Q: The target is a flavodoxin-like domain-containing protein: MNNSVRPLDIIFGTVTGNAQALAERFSDQCDQLNIPCTLTAAEDWAMESFGVTGRNTVLIFSTWGDGEPPDDAIEFCETLYDQKLPVSHLHYAVVALGDSAYDDFCGCGRRLDDALSNAGATRIMDRVELDVDFDDGFDAWMESFFELRSLQQLSTVTTNQVG

The starting nanobody, numbered sequentially, is: QVQLVETGGGLVQPGGSLRLSCTASGYTSDDIELNWVRQAPGKGLEWLSGIIVATNKTYYVDSVKGRFTISRDNAKNTLYLQMNSLQPDDTAVYFCARMPTRPSPGSKPYWGQGTQVTVSS

In silico complex, binder last:
């Protein structure tokens, strides 16, 4: 069996716990599928860890008020907005939570995605923007993510061809 | 709090072998991933290998698979990297890193100081 899966770093920023709960659900699914993953709150993330090639990153972030980051994720977000971190080799996806009753729907996740893209990072999946009824959209996003991982594993198994 | 110390680096000729050690202090959880990462001169950080402590499953980047072996000794709280068939482009500072697999109080990434490996004739 080929073990050439890319490890995954899951980072979450949450206002009321919803982004954390989704991140934990995603991590549990990764464990069931034997995908090596880490799970860290944005406030605890060591920013130098972003410089590492060979890993995927998934950001699961809520938006507060009219497009603001969660309080505990402000430093994380502002550090990425500053554009000084060398993240051009980062492979990432963003899951953005918001509430369409407020201005700047999913503004935190959108600005994170923009900052990473502008810094030259590679988006592995389009950003998903989820409203207050986020469960179905998140389940669909996870299904798409795991289909991508399966294709990557299959594409690395070429050793049985005749020379 | 959590401290990681790498040892075992040095100068070796092409084709040679080295064994790196990373001794950890202050952790008590199996909810971690332990990793080896390197930084060649003028290059970025490259993930090489990891082990999920709770399951003992190991993972490698393709470029070192078959040449490098990650292992650990639970009794000594020590992570190892056995490096064989070393080439000049393996010259780098080698770091161990500890990453959480579950969020909990005080759960965050930690990095060692690094140990230099030089492969040269």
């Amino acid at each position: 069996m080929n073990n050439s899966v890319r490890p995954l770093d899951i980072i979450f920023g949450t206002v009321t716990g919803n982004a954390q709960a989704l991140a934990e659900r995603f991590s549990d699914q990764c464990d069931q599928l034997n995908i090596p993953c880490t799970l860290t709150a944005a406030e605890d993330w060591a920013m130098e860890s972003f410089g590492v090639t060979g890993r995927n990153t998934v950001l699961i972030f809520s938006t507060w008020g009219d497009g603001e980051p969660p309080d505990d994720a402000i430093e994380f977000c502002e550090t990425l907005y500053d554009q000084k971190l060398p993240v051009s080799h980062l492979h990432y996806a963003v899951v953005a939570l918001g509430d369409s009753a407020y201005d700047d729907f999913c503004g935190c996740g959108r600005r994170l995605d923009d900052a990473l893209s502008n810094a030259g990072a590679t988006r592995i999946m389009d950003r998903v923007e989820l409203d207050v009824d986020f469960d179905d959209g998140f389940d669909a996003w996870m299904e798409s993510f795991f289909e991508l991982r399966s294709l990557q594993q299959l594409s690395t198994v070429t050793t049985n061809q005749v020379g | 709090q959590v401290q990681l110390v790498e040892t075992g680096g040095g100068l070796v000729q092409p084709g040679g072998s080295l064994r790196l050690s990373c001794t950890a202090s202050g952790y008590t959880s199996d909810d971690i991933e332990l990793n080896w990462v390197r930084q060649a001169p003028g290059k970025g950080l490259e993930w090489l290998s990891g082990i999920i402590v709770a399951t003992n499953k190991t993972y490698y980047v393709d470029s070192v698979k078959g040449r490098f072996t990650i292992s650990r000794d639970n009794a000594k709280n020590t992570l190892y990297l056995q490096m064989n068939s070393l080439q000049p482009d393996d010259t780098a500072v080698y770091f161990c890193a500890r990453m959480p697999t579950r969020p909990s109080p005080g759960s965050k990434p930690y990095w060692g100081q690094g140990t230099q490996v030089t492969v040269s004739s």

A: All structures and outcomes here are computed predictions, untested by experiment.

Q: What do M99V, R102L and P103I do together? In the binder's CDR3 loop, M99 rests on target T38 and W45, R102 grazes target L39, and P103 meets target F12, E24 and L39.

A: This variant is expected to be a much weaker binder. It has no reliable pose, and no single substitution can be blamed.

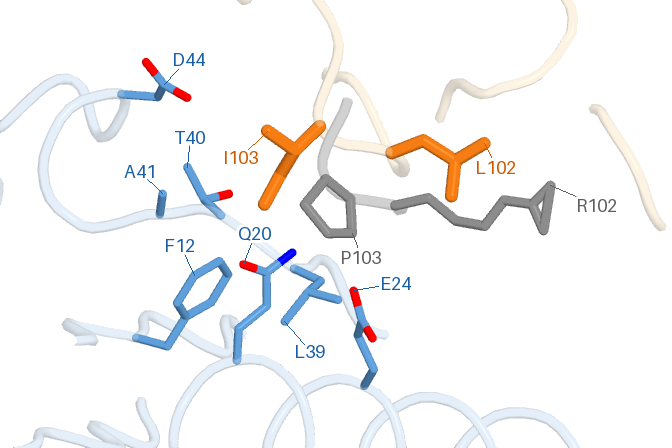
P103I and R102L near target F12, E24 and L39, with old side chains gray, new ones orange and target residues blue. The close-ups each come from a single predicted structure, whose polar contacts are dashed; the text follows the consensus of the predictions, so the two can differ.

Q: What about M99Y, at the position touching target T38 and W45?

A: Predicted binding is about the same, so methionine stays. Tyrosine keeps both contacts and adds target D9, while binder D62 loses its hydrogen bond to target S4. There seems to be room for a ring.

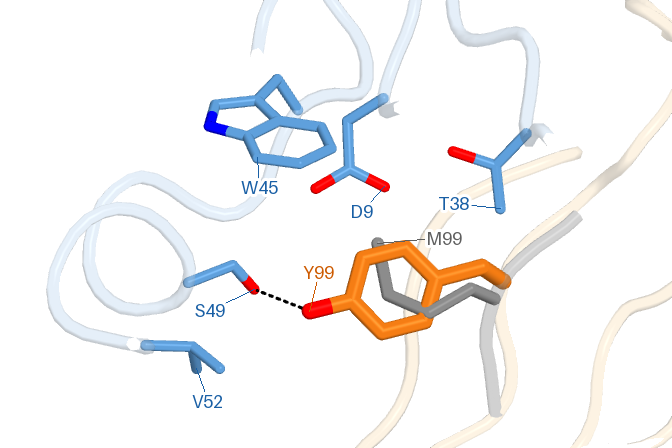
M99Y beside target D9, T38 and W45.

Q: And P100N with P103L? Binder P100 touches target T40 and hydrogen-bonds to target L39, backbone to backbone, while P103 lies against target F12.

A: A far weaker binder is expected, with no dependable placement. Losing two prolines may loosen the loop.

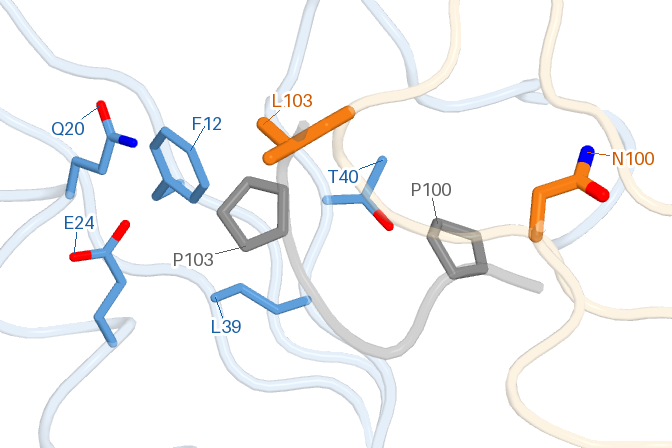
P100N and P103L near target F12, L39 and T40.

Q: Binder T101 only brushes target S27, C37, T38 and L39. How does T101S fare?

A: It is expected to bind much more weakly, and no clear pose emerges. Such light contacts don't explain why removing a methyl group costs so much.

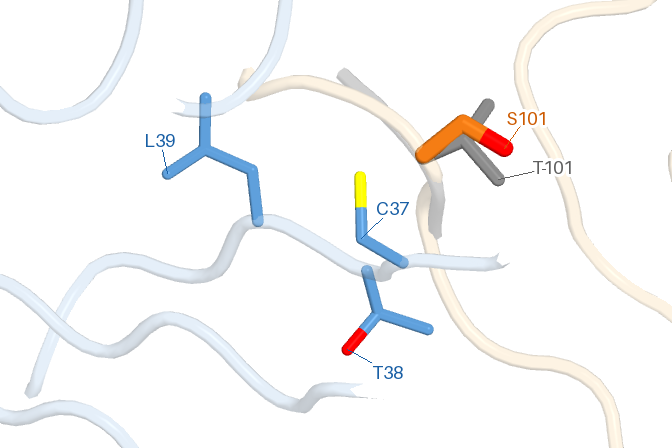
T101S beside target C37, T38 and L39.

Q: Suppose P100T and P103L come with E33D? In CDR1, E33 touches target T38 and forms a salt bridge with target R55.

A: The expectation is a much weaker binder, without a settled pose. Aspartate's shorter reach or the missing prolines could be responsible.

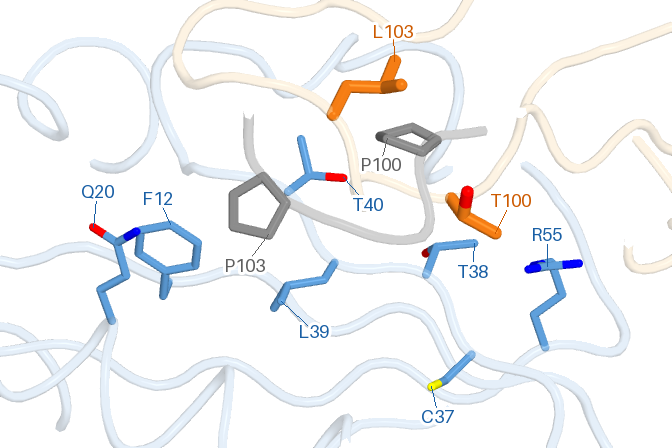
P100T and P103L, overlaid on the earlier design's pose, near target F12, L39 and T40.

Q: What about Y59R, P103A and P109N? Y59, in CDR2, contacts target V5 and P36; P103 contacts target F12, E24 and L39; P109 contacts target T40, W45 and A46.

A: This is expected to be a weaker binder. R59 adds target P7 and a hydrogen bond to target R6's backbone, but approaches target R149. A103 loses target E24, and N109 trades target T40 and A46 for a hydrogen bond to S49. Binder E33 nears target D9, and binder D62 loses its bond to target S4. Like-charge repulsion and lost packing may outweigh the gains.

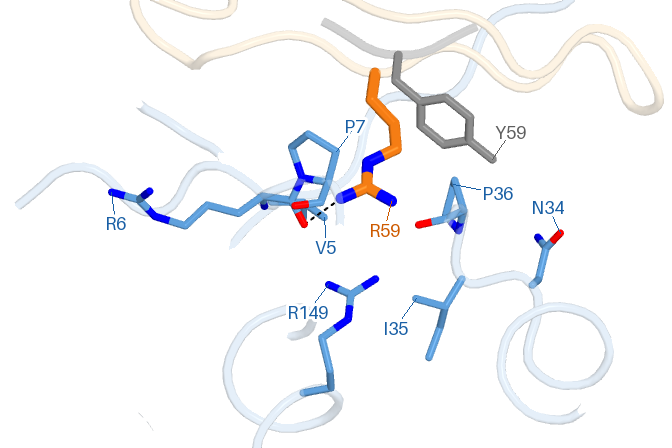
Y59R among target V5, R6, P7, P36 and R149.

Q: And M99V alone, against target T38 and W45?

A: That suffices for much weaker predicted binding, with no trustworthy pose. Short, branched valine probably cannot reach the surface that methionine and tyrosine cover.

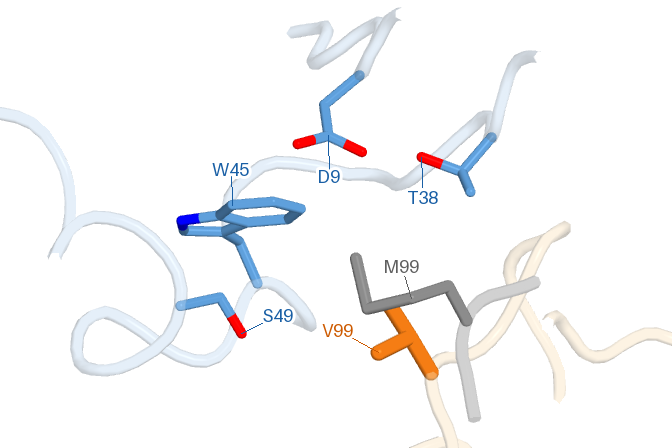
M99V near target T38 and W45.

Q: What does P100A do, where the binder's backbone pairs with target L39?

A: It is expected to make a far weaker binder, whose placement is unresolved. Alanine could form the same backbone bond, so proline's ring may matter for loop shape or packing against target T40.

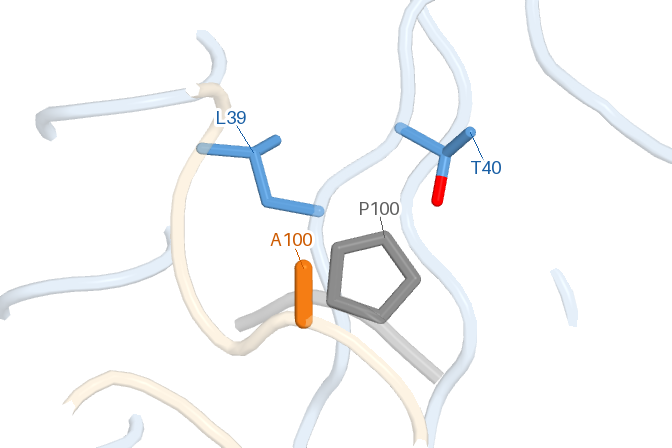
P100A beside target L39 and T40.

Q: How about R102Y, replacing the arginine that grazes target L39?

A: Much weaker binding is expected, and no convincing pose appears. The faint original contact offers no explanation.

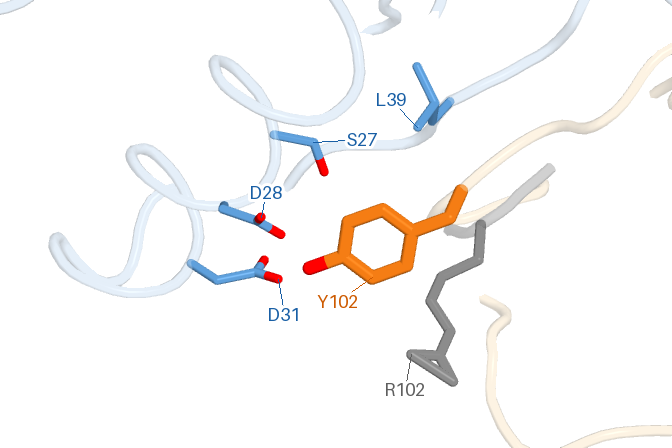
R102Y, overlaid on the earlier design's pose, near target S27, D28, D31 and L39.

Q: And P103E, where proline meets target F12, E24 and L39?

A: This variant is expected to be a much weaker binder and cannot be placed reliably. A negative charge probably suits neither the hydrophobic pair nor acidic E24.

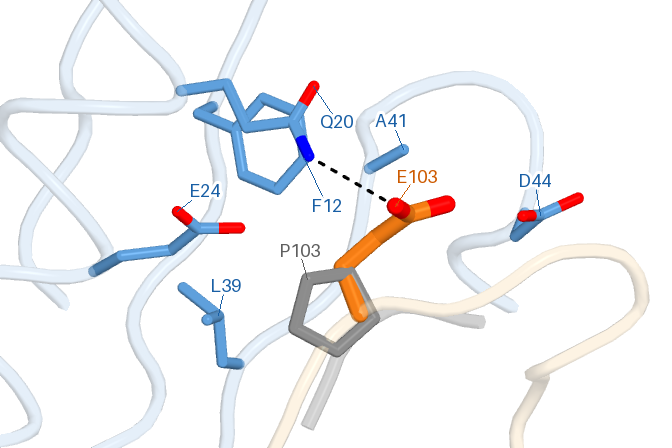
P103E facing target F12, E24 and L39.

Q: What if P100T and T101L are combined, both along target L39?

A: A far weaker binder is predicted, with an uncertain pose. That fits the sensitivity each position shows alone, perhaps through loop shape.

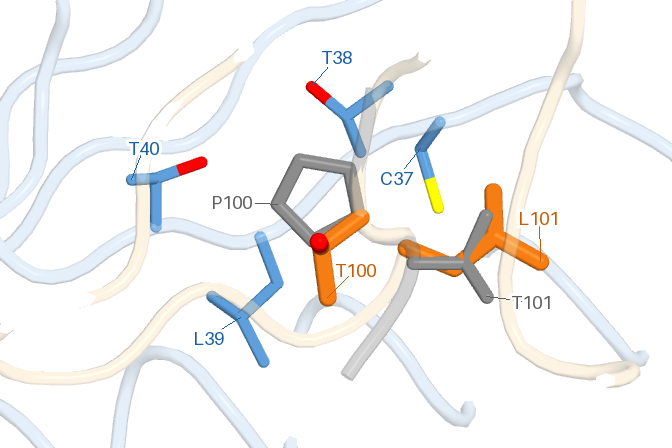
P100T and T101L, overlaid on the earlier design's pose, along target C37 to T40.

Q: What about R102K, at that light contact with target L39?

A: It is expected to be a stronger binder and becomes the current lead. Lysine also just skims L39, so the contacts don't explain the gain. Unlike tyrosine, it keeps the positive charge, which may suit this acidic target.

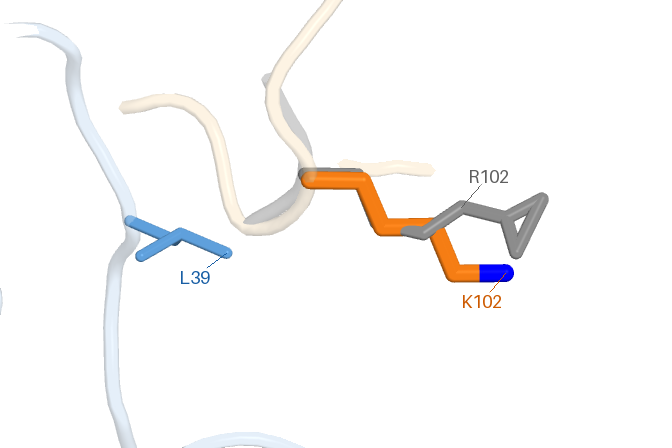
R102K beside target L39.

Q: On that lead, what do I52V, P100T and P109E do? Binder I52 brushes target P36, P100 pairs with target L39, and P109 rests on target W45 and A46.

A: Expected binding is much weaker, with no firm pose. Losing P100 is a plausible cause, though the other substitutions may contribute.

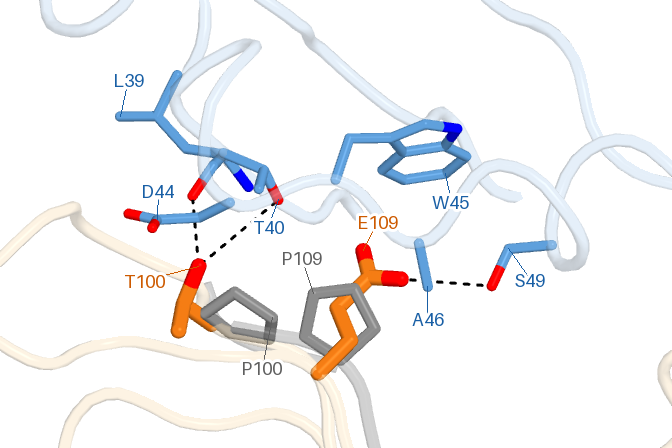
P109E and P100T near target L39, T40, W45 and A46.

Q: And T55S with P103A? Binder T55 has no persistent target contact, while P103 still meets target F12, E24 and L39.

A: The pair is expected to give a stronger binder, and both join the current lead. S55 makes no lasting contact either; A103 keeps target F12 and L39 but leaves E24. A small nonpolar residue seems to fit, though neither substitution is isolated, and P103A also appears in an earlier unfavorable combination.

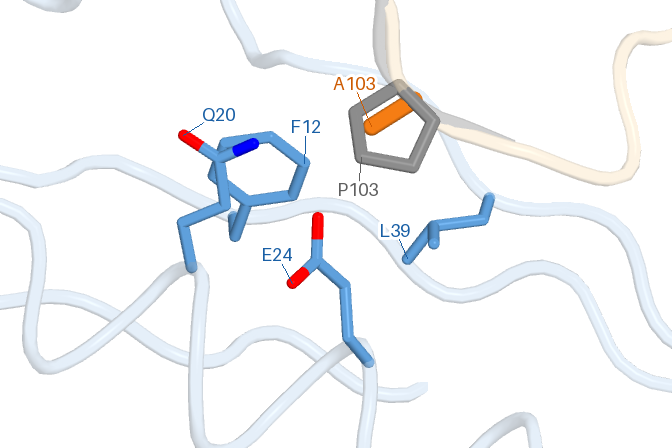
P103A near target F12, E24 and L39.

Q: How does M99V fare in this background, where methionine still touches target T38 and W45?

A: Again a much weaker binder is expected, lacking a clear pose. The position apparently still needs reach.

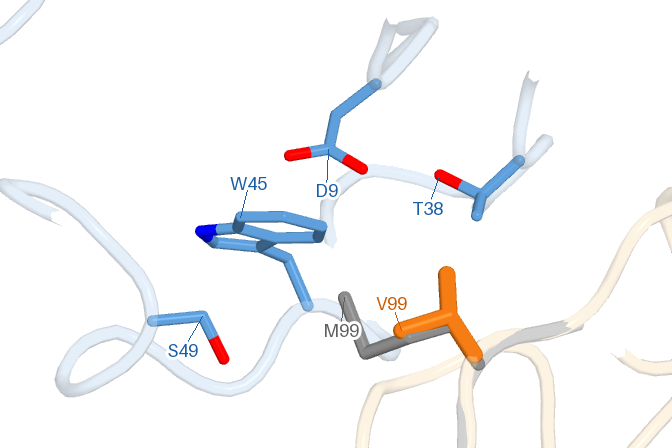
M99V, overlaid on the earlier design's pose, near target T38 and W45.

Q: What about T101N, where threonine skims target S27 and C37 to L39?

A: Predicted binding is far weaker, and the placement is unreliable. Since serine also fares badly, threonine's branching next to the backbone may help shape the loop.

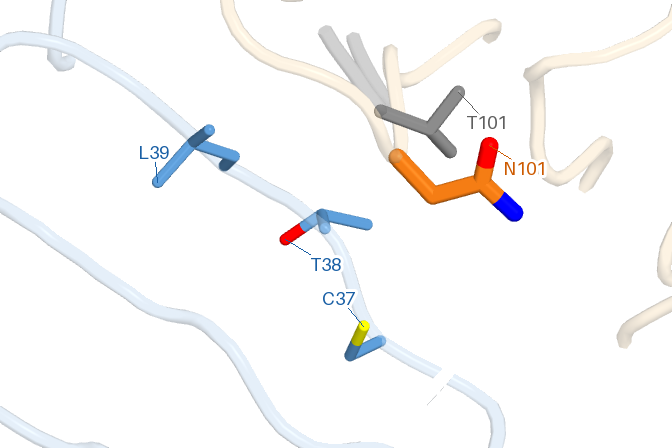
T101N beside target C37, T38 and L39.

Q: And M99F, at the contact with target T38 and W45?

A: This is expected to be a stronger binder, making it the current lead. Phenylalanine keeps both contacts and adds target D9 and S49, although binder E33 now lies near the like-charged D9. Broader packing probably helps; tyrosine's hydroxyl may offset that benefit in M99Y.

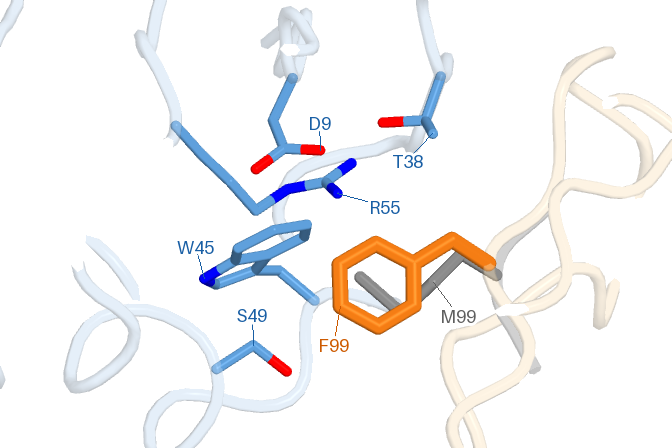
M99F among target D9, T38, W45 and S49.

Q: What do E33M, N56G and K108R do? Binder E33 touches target T38 and bridges to R55 near D9, binder N56 has no regular contact, and binder K108 touches target D44.

A: A stronger binder is expected, and all three are kept. M33 gives up the salt bridge and sits against target P7, P36 and T38. G56 stays free of steady contact, R108 retains target D44, and binder G106 gains a backbone hydrogen bond to D44. That bond, new packing or relief of repulsion could each help, but their shares can't be separated.

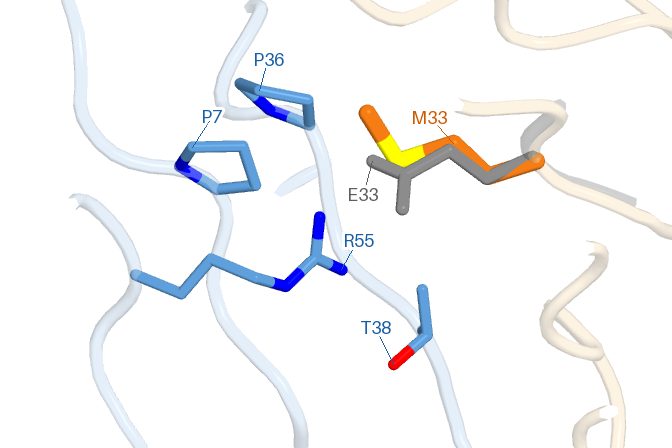
E33M among target P7, P36, T38 and R55.

Q: Which design is best overall?

A: The one carrying E33M, T55S, N56G, M99F, R102K, P103A and K108R. It has a confidently modelled interface and is expected to be a much stronger binder than the start: QVQLVETGGGLVQPGGSLRLSCTASGYTSDDIMLNWVRQAPGKGLEWLSGIIVASGKTYYVDSVKGRFTISRDNAKNTLYLQMNSLQPDDTAVYFCARFPTKASPGSRPYWGQGTQVTVSS

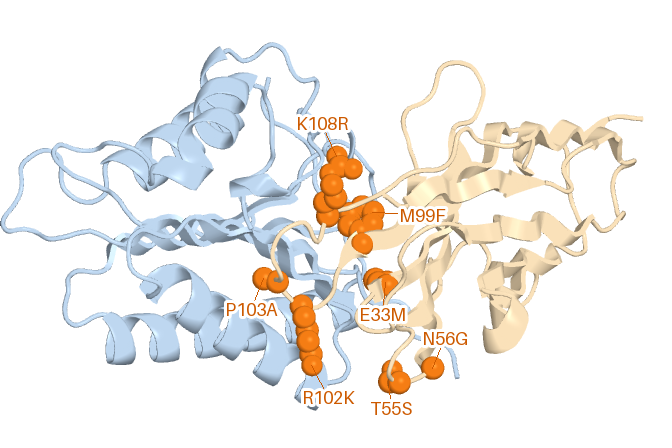
The final complex, with the target pale blue, the binder pale orange and substituted side chains as orange spheres.

Q: What does this target want from a binder?

A: The predictions favor a CDR3 that pairs its backbone with target L39 and retains P100 and T101. They favor a large hydrophobic side chain at binder position 99, preferably phenylalanine, against target T38 and W45, and lysine at binder position 102. Small, nonpolar proline or alanine at 103 suits target F12 and L39. Binder M33 and R108 have support only as part of a combination.

Unvaried binder residues also carry the modelled interface: framework L45 and W47 hydrogen-bond to target T53's backbone, while V37 and W111 cover target V52. Binder Y59 and P109 supply further ring packing.

The predictions argue against valine at 99, tyrosine at 102, glutamate at 103, and replacing P100 or T101, even with a substitution as modest as T101S.